Side-chain replacements in a nanobody against a Paenibacillus helix-turn-helix protein

The target is a helix-turn-helix protein from Paenibacillus: MLPFTRSCPLLRLNLQERMQIETLLNSVISEMRDQPTGYSLRIRNLAIELLLFTARRMLNHQILPSEERSPIETKVTEVVRYINAHFGEPLPLDMISNHFYISKSYLSRVFKEITGFGYSEYVSITRIREAERLLRDTNWSIMQISEHCGFDNFSHFGKMFKKLTGLSP

The starting nanobody, numbered sequentially rather than by an antibody scheme, is: QVQLQESGGGLVQPGGSLRLSCAASGSTLSNAYVGWYRQVPGKERELVATIGSRGDPLFADSARGRFTISRGNAKNTVYLQMNNLKPEDTAVYYCWSKIRSTPQGRTWGQGTQVTVSS

A model of the two together, with the target as the first chain:
Amino acid sequence: MLPFTRSCPLLRLNLQERMQIETLLNSVISEMRDQPTGYSLRIRNLAIELLLFTARRMLNHQILPSEERSPIETKVTEVVRYINAHFGEPLPLDMISNHFYISKSYLSRVFKEITGFGYSEYVSITRIREAERLLRDTNWSIMQISEHCGFDNFSHFGKMFKKLTGLSP
Amino acid sequence: QVQLQESGGGLVQPGGSLRLSCAASGSTLSNAYVGWYRQVPGKERELVATIGSRGDPLFADSARGRFTISRGNAKNTVYLQMNNLKPEDTAVYYCWSKIRSTPQGRTWGQGTQVTVSS
Repeated sequence: MLPFTRSCPLLRLNLQERMQIETLLNSVISEMRDQPTGYSLRIRNLAIELLLFTARRMLNHQILPSEERSPIETKVTEVVRYINAHFGEPLPLDMISNHFYISKSYLSRVFKEITGFGYSEYVSITRIREAERLLRDTNWSIMQISEHCGFDNFSHFGKMFKKLTGLSP
Repeated sequence: QVQLQESGGGLVQPGGSLRLSCAASGSTLSNAYVGWYRQVPGKERELVATIGSRGDPLFADSARGRFTISRGNAKNTVYLQMNNLKPEDTAVYYCWSKIRSTPQGRTWGQGTQVTVSS
């Protein structure tokens, strides 16, 4: 459920729903950061909960239009779509903010407010999801996969992969 | 094996223009991400501009509005057009590329010197 496109509606959440999603996402982030005993299982359960929440919202919203999106939500959706299509290339925040005609500090803040993830964190998540696919679907070496996915440093790739999946690549 | 050759550097007066070229041998750049770094002695390297295989250019703050990046007709060359050059733009400019659909990592050029004298 990471990539968003113009053909895929962005979920519009009311305040209560935003609080629920933020709680789930913050719990995932906490488990990944602190890695308490059983964190891999906890993260899996939290991911299932998140999938159920989004699936239920998408089913209930298949009649509702996306016309309630604010201009800034539209802009962030475009940034997300761009990341999903271009994660294999360098995506420094200053270059992306220039491309979308928005200040770096403002984009950083609203990106987190709307997506629940920091900009760099979202880019890493997207890259790791593709790395998981390539590990399943190709016989490429782990180093080749990390470079293909846009990581400049293999040690950083290994740390991020373990942090985000709970497994070593 | 892909090799990259930069060209087009040189000495220019402030306000002038230069066009840097990054030419590939051994493979095409048609499916490549291509970018330019620059480095001033004693400072960290700075990513200046990139272009994806679909022609979506990105620019750093330092390049915004003054530089453009494009692909050449032959598909093996990427150009960095630098306009309204300032003394701060004096650096060694390095081209790099990465083929999108292969496991090969980034390939770097040797660099070309750009000097903007005031």

All structures and binding outcomes here are computed predictions, and none has been checked by experiment.

The first design introduces Y33N/K98P. What this pair does to predicted binding is weaken it greatly relative to the template, the best design so far and here the starting sequence. In the template, Y33 of CDR1 lies against target G88 and E89, while K98 of CDR3 hydrogen-bonds to the backbone of target G88, E147 and H148. Proline cannot donate such bonds, a plausible cause, but the design has no reliable bound structure and neither replacement is tested alone.

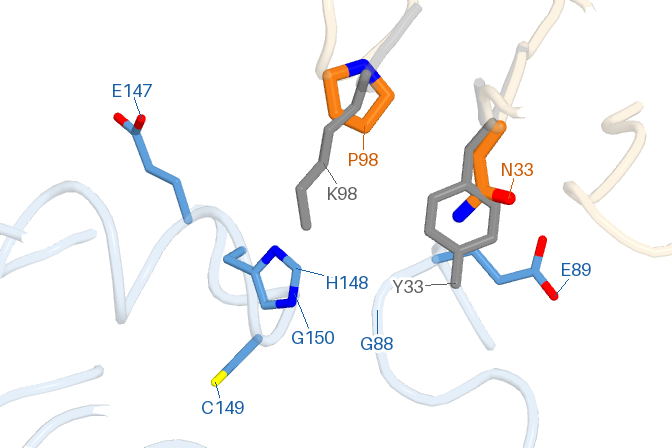
Y33N/K98P laid onto the template's pose, with old side chains gray, new ones orange and target residues, including G88, E89, E147 and H148, blue. Here and below, any dashes link polar atoms that lie close in one sampled model; the discussion ignores those that don't recur across predictions.

With L58I in CDR2, predicted affinity declines sharply from that of the template. L58 sits among target Y82, M95, I96 and H99, a largely hydrophobic patch. Isoleucine is similarly nonpolar but branches closer to the backbone, so shape may matter here, although its own contacts cannot be modelled with confidence.

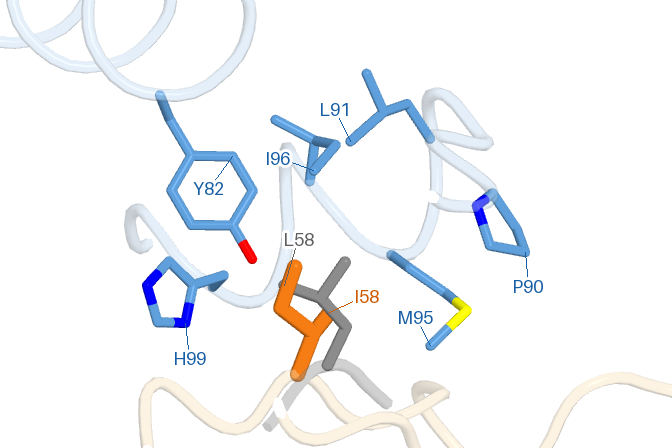
L58I beside target Y82, M95, I96 and H99.

In the presence of D56L/F59W, both in CDR2, modelled binding appears greatly diminished. D56 only grazes target Y82 and H86, and F59 bonds to target N98 through its backbone, which tryptophan could also do. These contacts do not explain the loss, and the new arrangement is uncertain.

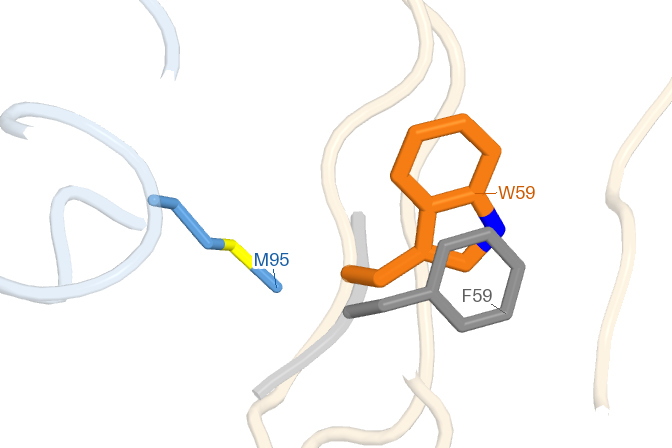
F59W beside target M95.

When introduced into CDR3, T102E impairs predicted binding. T102 lies at the fringe of the interface, brushing target W140 and H148. A longer, negatively charged side chain may be unwelcome there, but no dependable complex is available to show why.

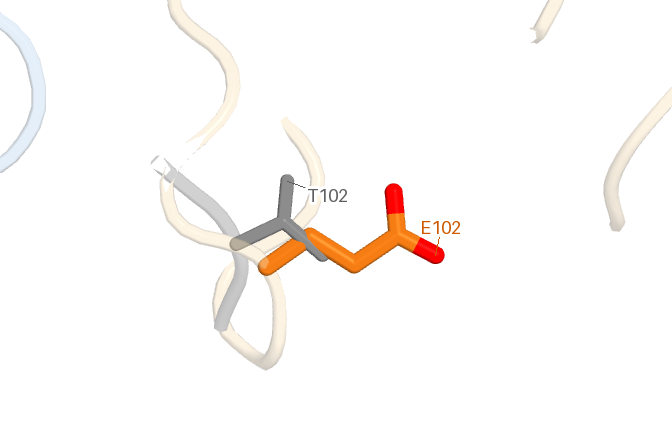
T102E, with no target residue close enough to be drawn.

With D56I, computed binding comes out weaker than for the template. A branched hydrocarbon replaces the carboxylate near target Y82 and H86, and the nanobody can no longer be placed confidently. Position 56 therefore seems to matter despite its scant contact, perhaps through charge or loop shape.

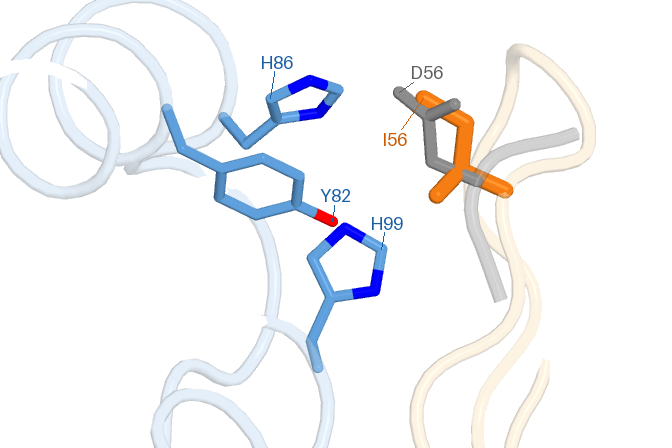
D56I beside target Y82, H86 and H99.

What G52K does to predicted binding is weaken it. This CDR2 glycine makes only marginal contact with target E89. Lysine might seem a natural partner for that acid, but no reliable structure supports the pairing, and the side chain may simply be too long.

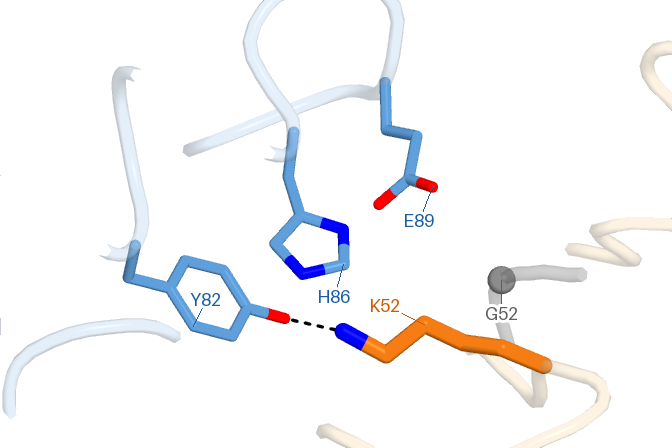
G52K beside target Y82, H86 and E89.

For D56S/L58R, expected affinity falls far below that of the template. The design removes the acid at binder position 56 and puts a charge where leucine meets target M95 and I96. Burying arginine there would probably be costly, though the binding geometry is unresolved and either replacement could contribute.

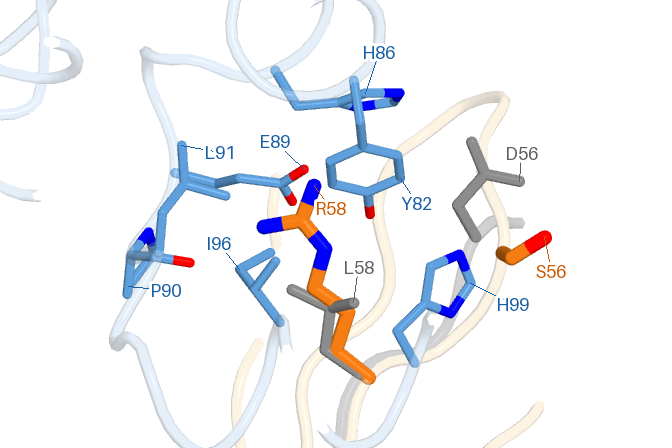
D56S/L58R laid onto the template's pose, near target Y82, H86, I96 and H99.

In the presence of D56M/L58Y, predicted binding appears much diminished. Again the acid is lost, and a bulky ring replaces the leucine that fits among target Y82, M95, I96 and H99. Crowding is a reasonable guess, but there is no trustworthy model of the new contacts.

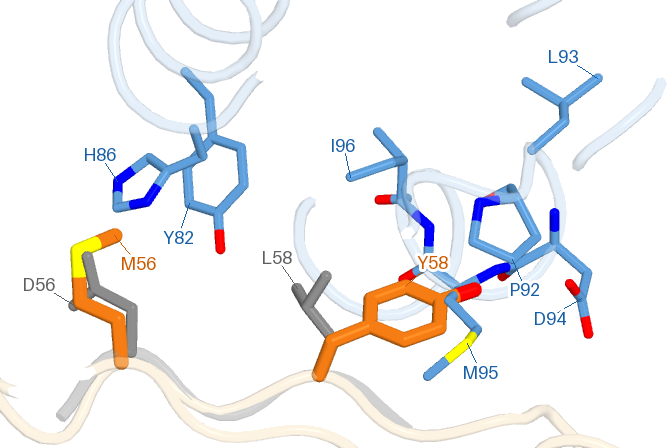
D56M/L58Y laid onto the template's pose, near target Y82, H86, M95 and I96.

When introduced into the starting nanobody, G52N improves predicted binding. Where glycine hardly reaches target E89, asparagine hydrogen-bonds to target Y82 and rests against H86. Nearby, binder Y33 gains a hydrogen bond and packing with target H86, and the backbone of binder P57 bonds to target H99. A short, neutral amide apparently suits this polar spot better than lysine does. This design becomes the template.

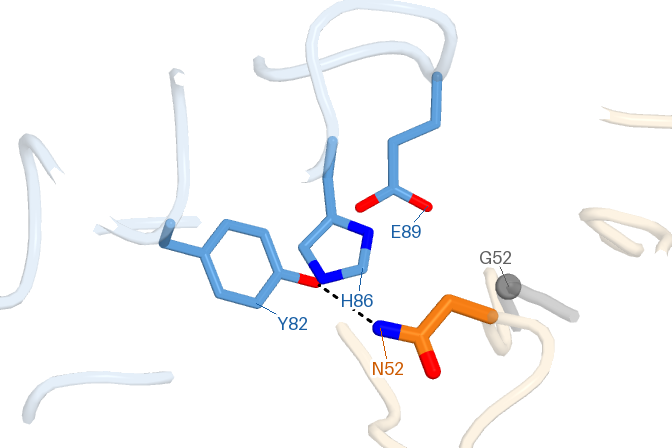
G52N beside target Y82, H86 and E89.

With N52M/R106L, modelled binding comes out weaker than for the new template. Methionine lies against target H86 and E89 but gives up the hydrogen bond to Y82. In CDR3, leucine loses the salt bridge from R106 to target D152 and only skims E147. Binder Y33 also loses its hold on target H86. Trading polar bonds for nonpolar contact seems unfavorable, though the cost cannot be divided between the replacements.

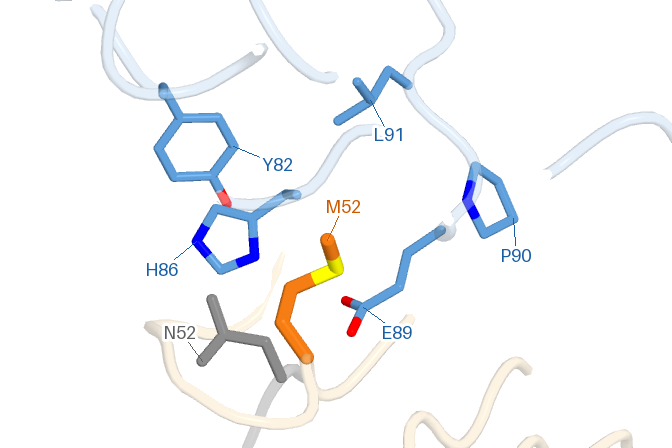
N52M beside target Y82, H86 and E89.

For T50Y/D56E in CDR2, predicted affinity shows a large improvement over the template. T50 scarcely reaches target E89 and M95, whereas tyrosine covers E89, P90 and M95 and hydrogen-bonds to the P90 backbone. E56 keeps the negative charge and, in place of a faint contact with target Y82, leans on H99. Binder S53 gains hydrogen bonds to target H86 and E89, while those recently gained by binder Y33 and P57 disappear. The ring plausibly fills a gap, but the benefit belongs to the pair, and both replacements join N52 in the template.

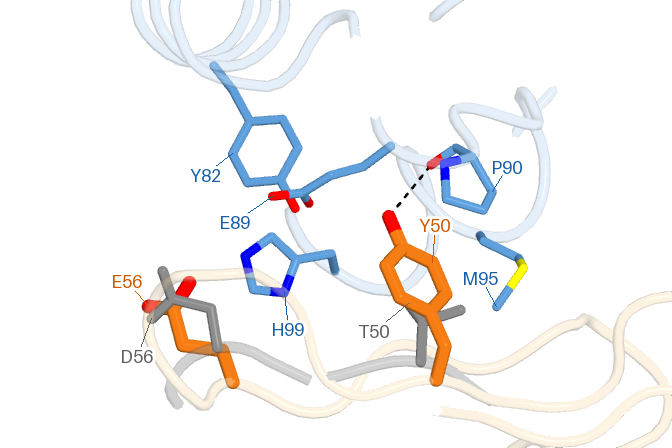
T50Y/D56E beside target Y82, E89, P90, M95 and H99.

What Y33Q does to computed binding is leave it about as it is. Glutamine lies against target E89 just as tyrosine does, which suggests that the aromatic ring is dispensable in this template. The replacement is not carried forward.

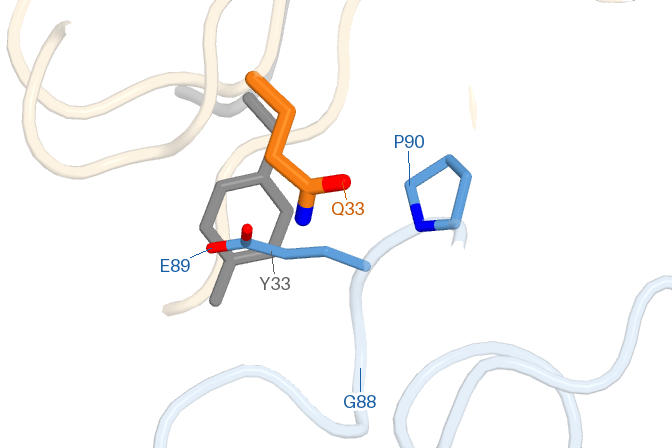
Y33Q beside target G88, E89 and P90.

For T102A, predicted affinity shows no real departure from the template, which is retained. Threonine brushes target W140 and H148, and alanine only H148. Binder S53 and R54 lose hydrogen bonds to target H86 without evident cost. Position 102 seems to accept a small side chain more readily than glutamate, although T102E is judged on an earlier template.

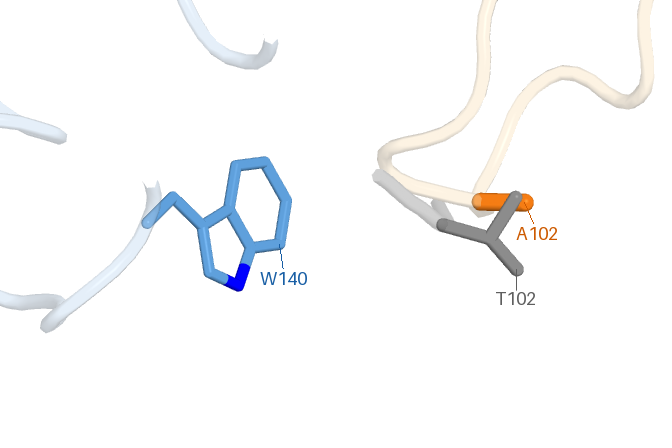
T102A beside target W140.

In the presence of N52Y/G105L, modelled binding appears severely diminished. In CDR3, leucine turns a glancing contact with target E147 into packing on M143, Q144 and E147. Tyrosine, however, loses the bond to target Y82 and hardly engages H86 and E89, and binder S53 loses its bonds to both. Disruption of this polar network may outweigh the added packing; the effect of G105L alone is unknown.

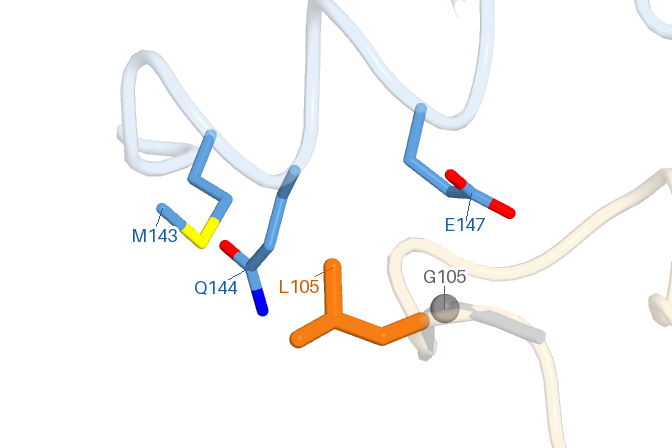
G105L beside target M143, Q144 and E147.

When introduced into the template, Y33V improves predicted binding. Valine keeps the contact with target E89, and binder A60, in the framework, now settles against target M95. The compact side chain may let the surfaces seat more closely than tyrosine or glutamine allows, since the contact at position 33 does not itself explain the gain. V33 is carried forward in the template.

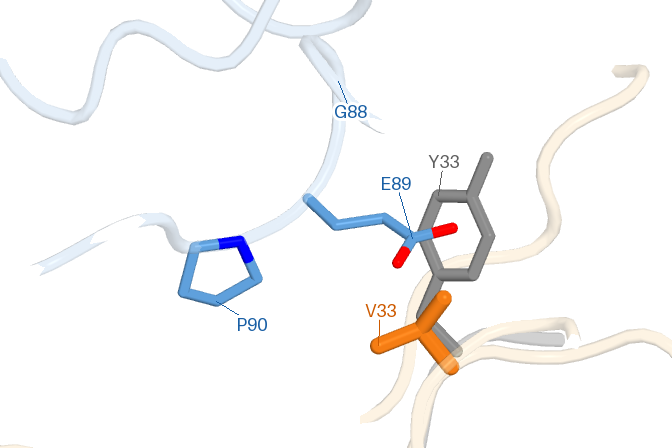
Y33V beside target G88, E89 and P90.

With P103G, computed binding comes out about equal to that of the template. This CDR3 proline rests on target W140 and Q144, which glycine only grazes. Some binder contacts with target H148 are lost, but the backbone of binder G105 gains a bond to target E147, possibly in compensation. The template keeps P103.

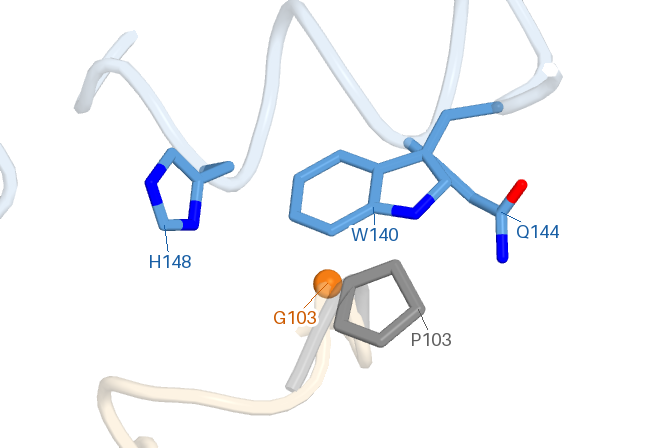
P103G beside target W140, Q144 and H148.

What Y50S/R100I does to predicted binding is weaken it greatly. Serine loses tyrosine's packing and hydrogen bond at target P90 and barely reaches M95. In CDR3, isoleucine cannot reproduce the bond from R100 to the backbone of target A85. Binder N52 and S53 also lose hydrogen bonds, suggesting that one or both of the larger residues help hold CDR2 in place.

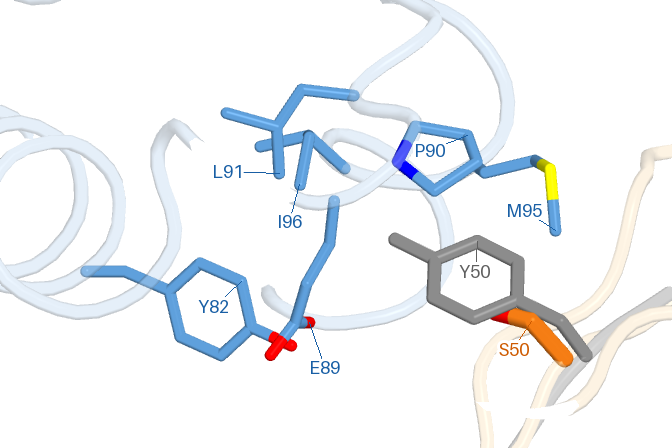
Y50S beside target E89, P90 and M95.

For N52Q/R106T, expected affinity declines steeply from the template. Glutamine keeps the bond to target Y82 and adds others to H86 and E89, but binder S53 loses its bonds to those same residues and R54 its packing on target H86. Threonine forfeits the salt bridge to target D152 and finds no lasting partner. The longer amide may merely displace its neighbors, though the lost salt bridge could equally be responsible.

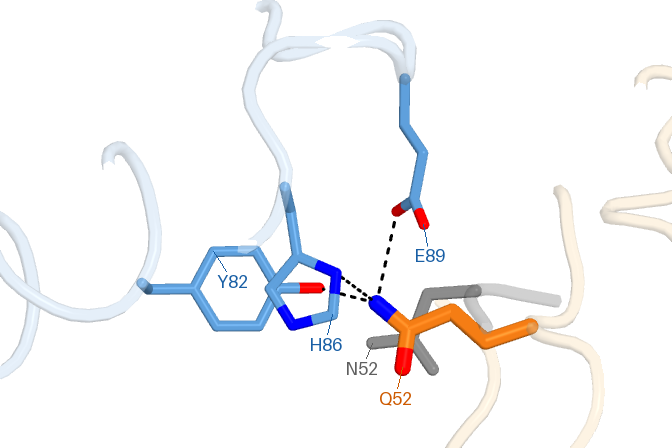
N52Q beside target Y82, H86 and E89.

The best design overall carries Y33V/T50Y/G52N/D56E, has a confidently modelled interface and is predicted to bind far better than the start: QVQLQESGGGLVQPGGSLRLSCAASGSTLSNAVVGWYRQVPGKERELVAYINSRGEPLFADSARGRFTISRGNAKNTVYLQMNNLKPEDTAVYYCWSKIRSTPQGRTWGQGTQVTVSS

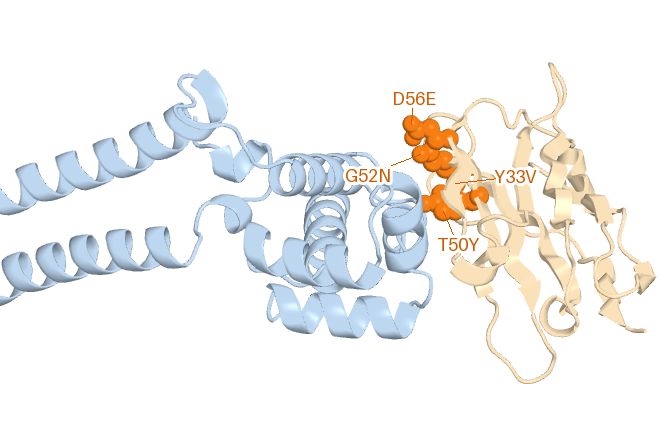
The final complex, with the target pale blue, the binder pale orange and side chains that differ from the start as orange spheres.

Against this target, the predictions favor a close nonpolar fit around target P90 and M95. On the binder, that means leucine at 58 and tyrosine at 50, whose ring packs while its hydroxyl can reach the target backbone, supported by L47, A60 and W96. Beside this patch, they favor short polar side chains, N52 and S53, to bond with target Y82, H86 and E89, along with a compact valine at binder position 33 and an acid at 56. The modelled interface also retains bonds from binder F59 and D61 to target N98, from binder K98 and R100 to the target backbone, and from binder R106 to target D152, although none of these is tested in isolation.

The predictions tolerate smaller residues at binder positions 102 and 103, but disfavor glutamate at 102, isoleucine at 56 or 58, and lysine at 52. With less certainty, because the evidence comes from paired replacements, they also disfavor other long side chains at 52, charge or bulk at 58, a small residue at 50, and removal of the basic residues of CDR3.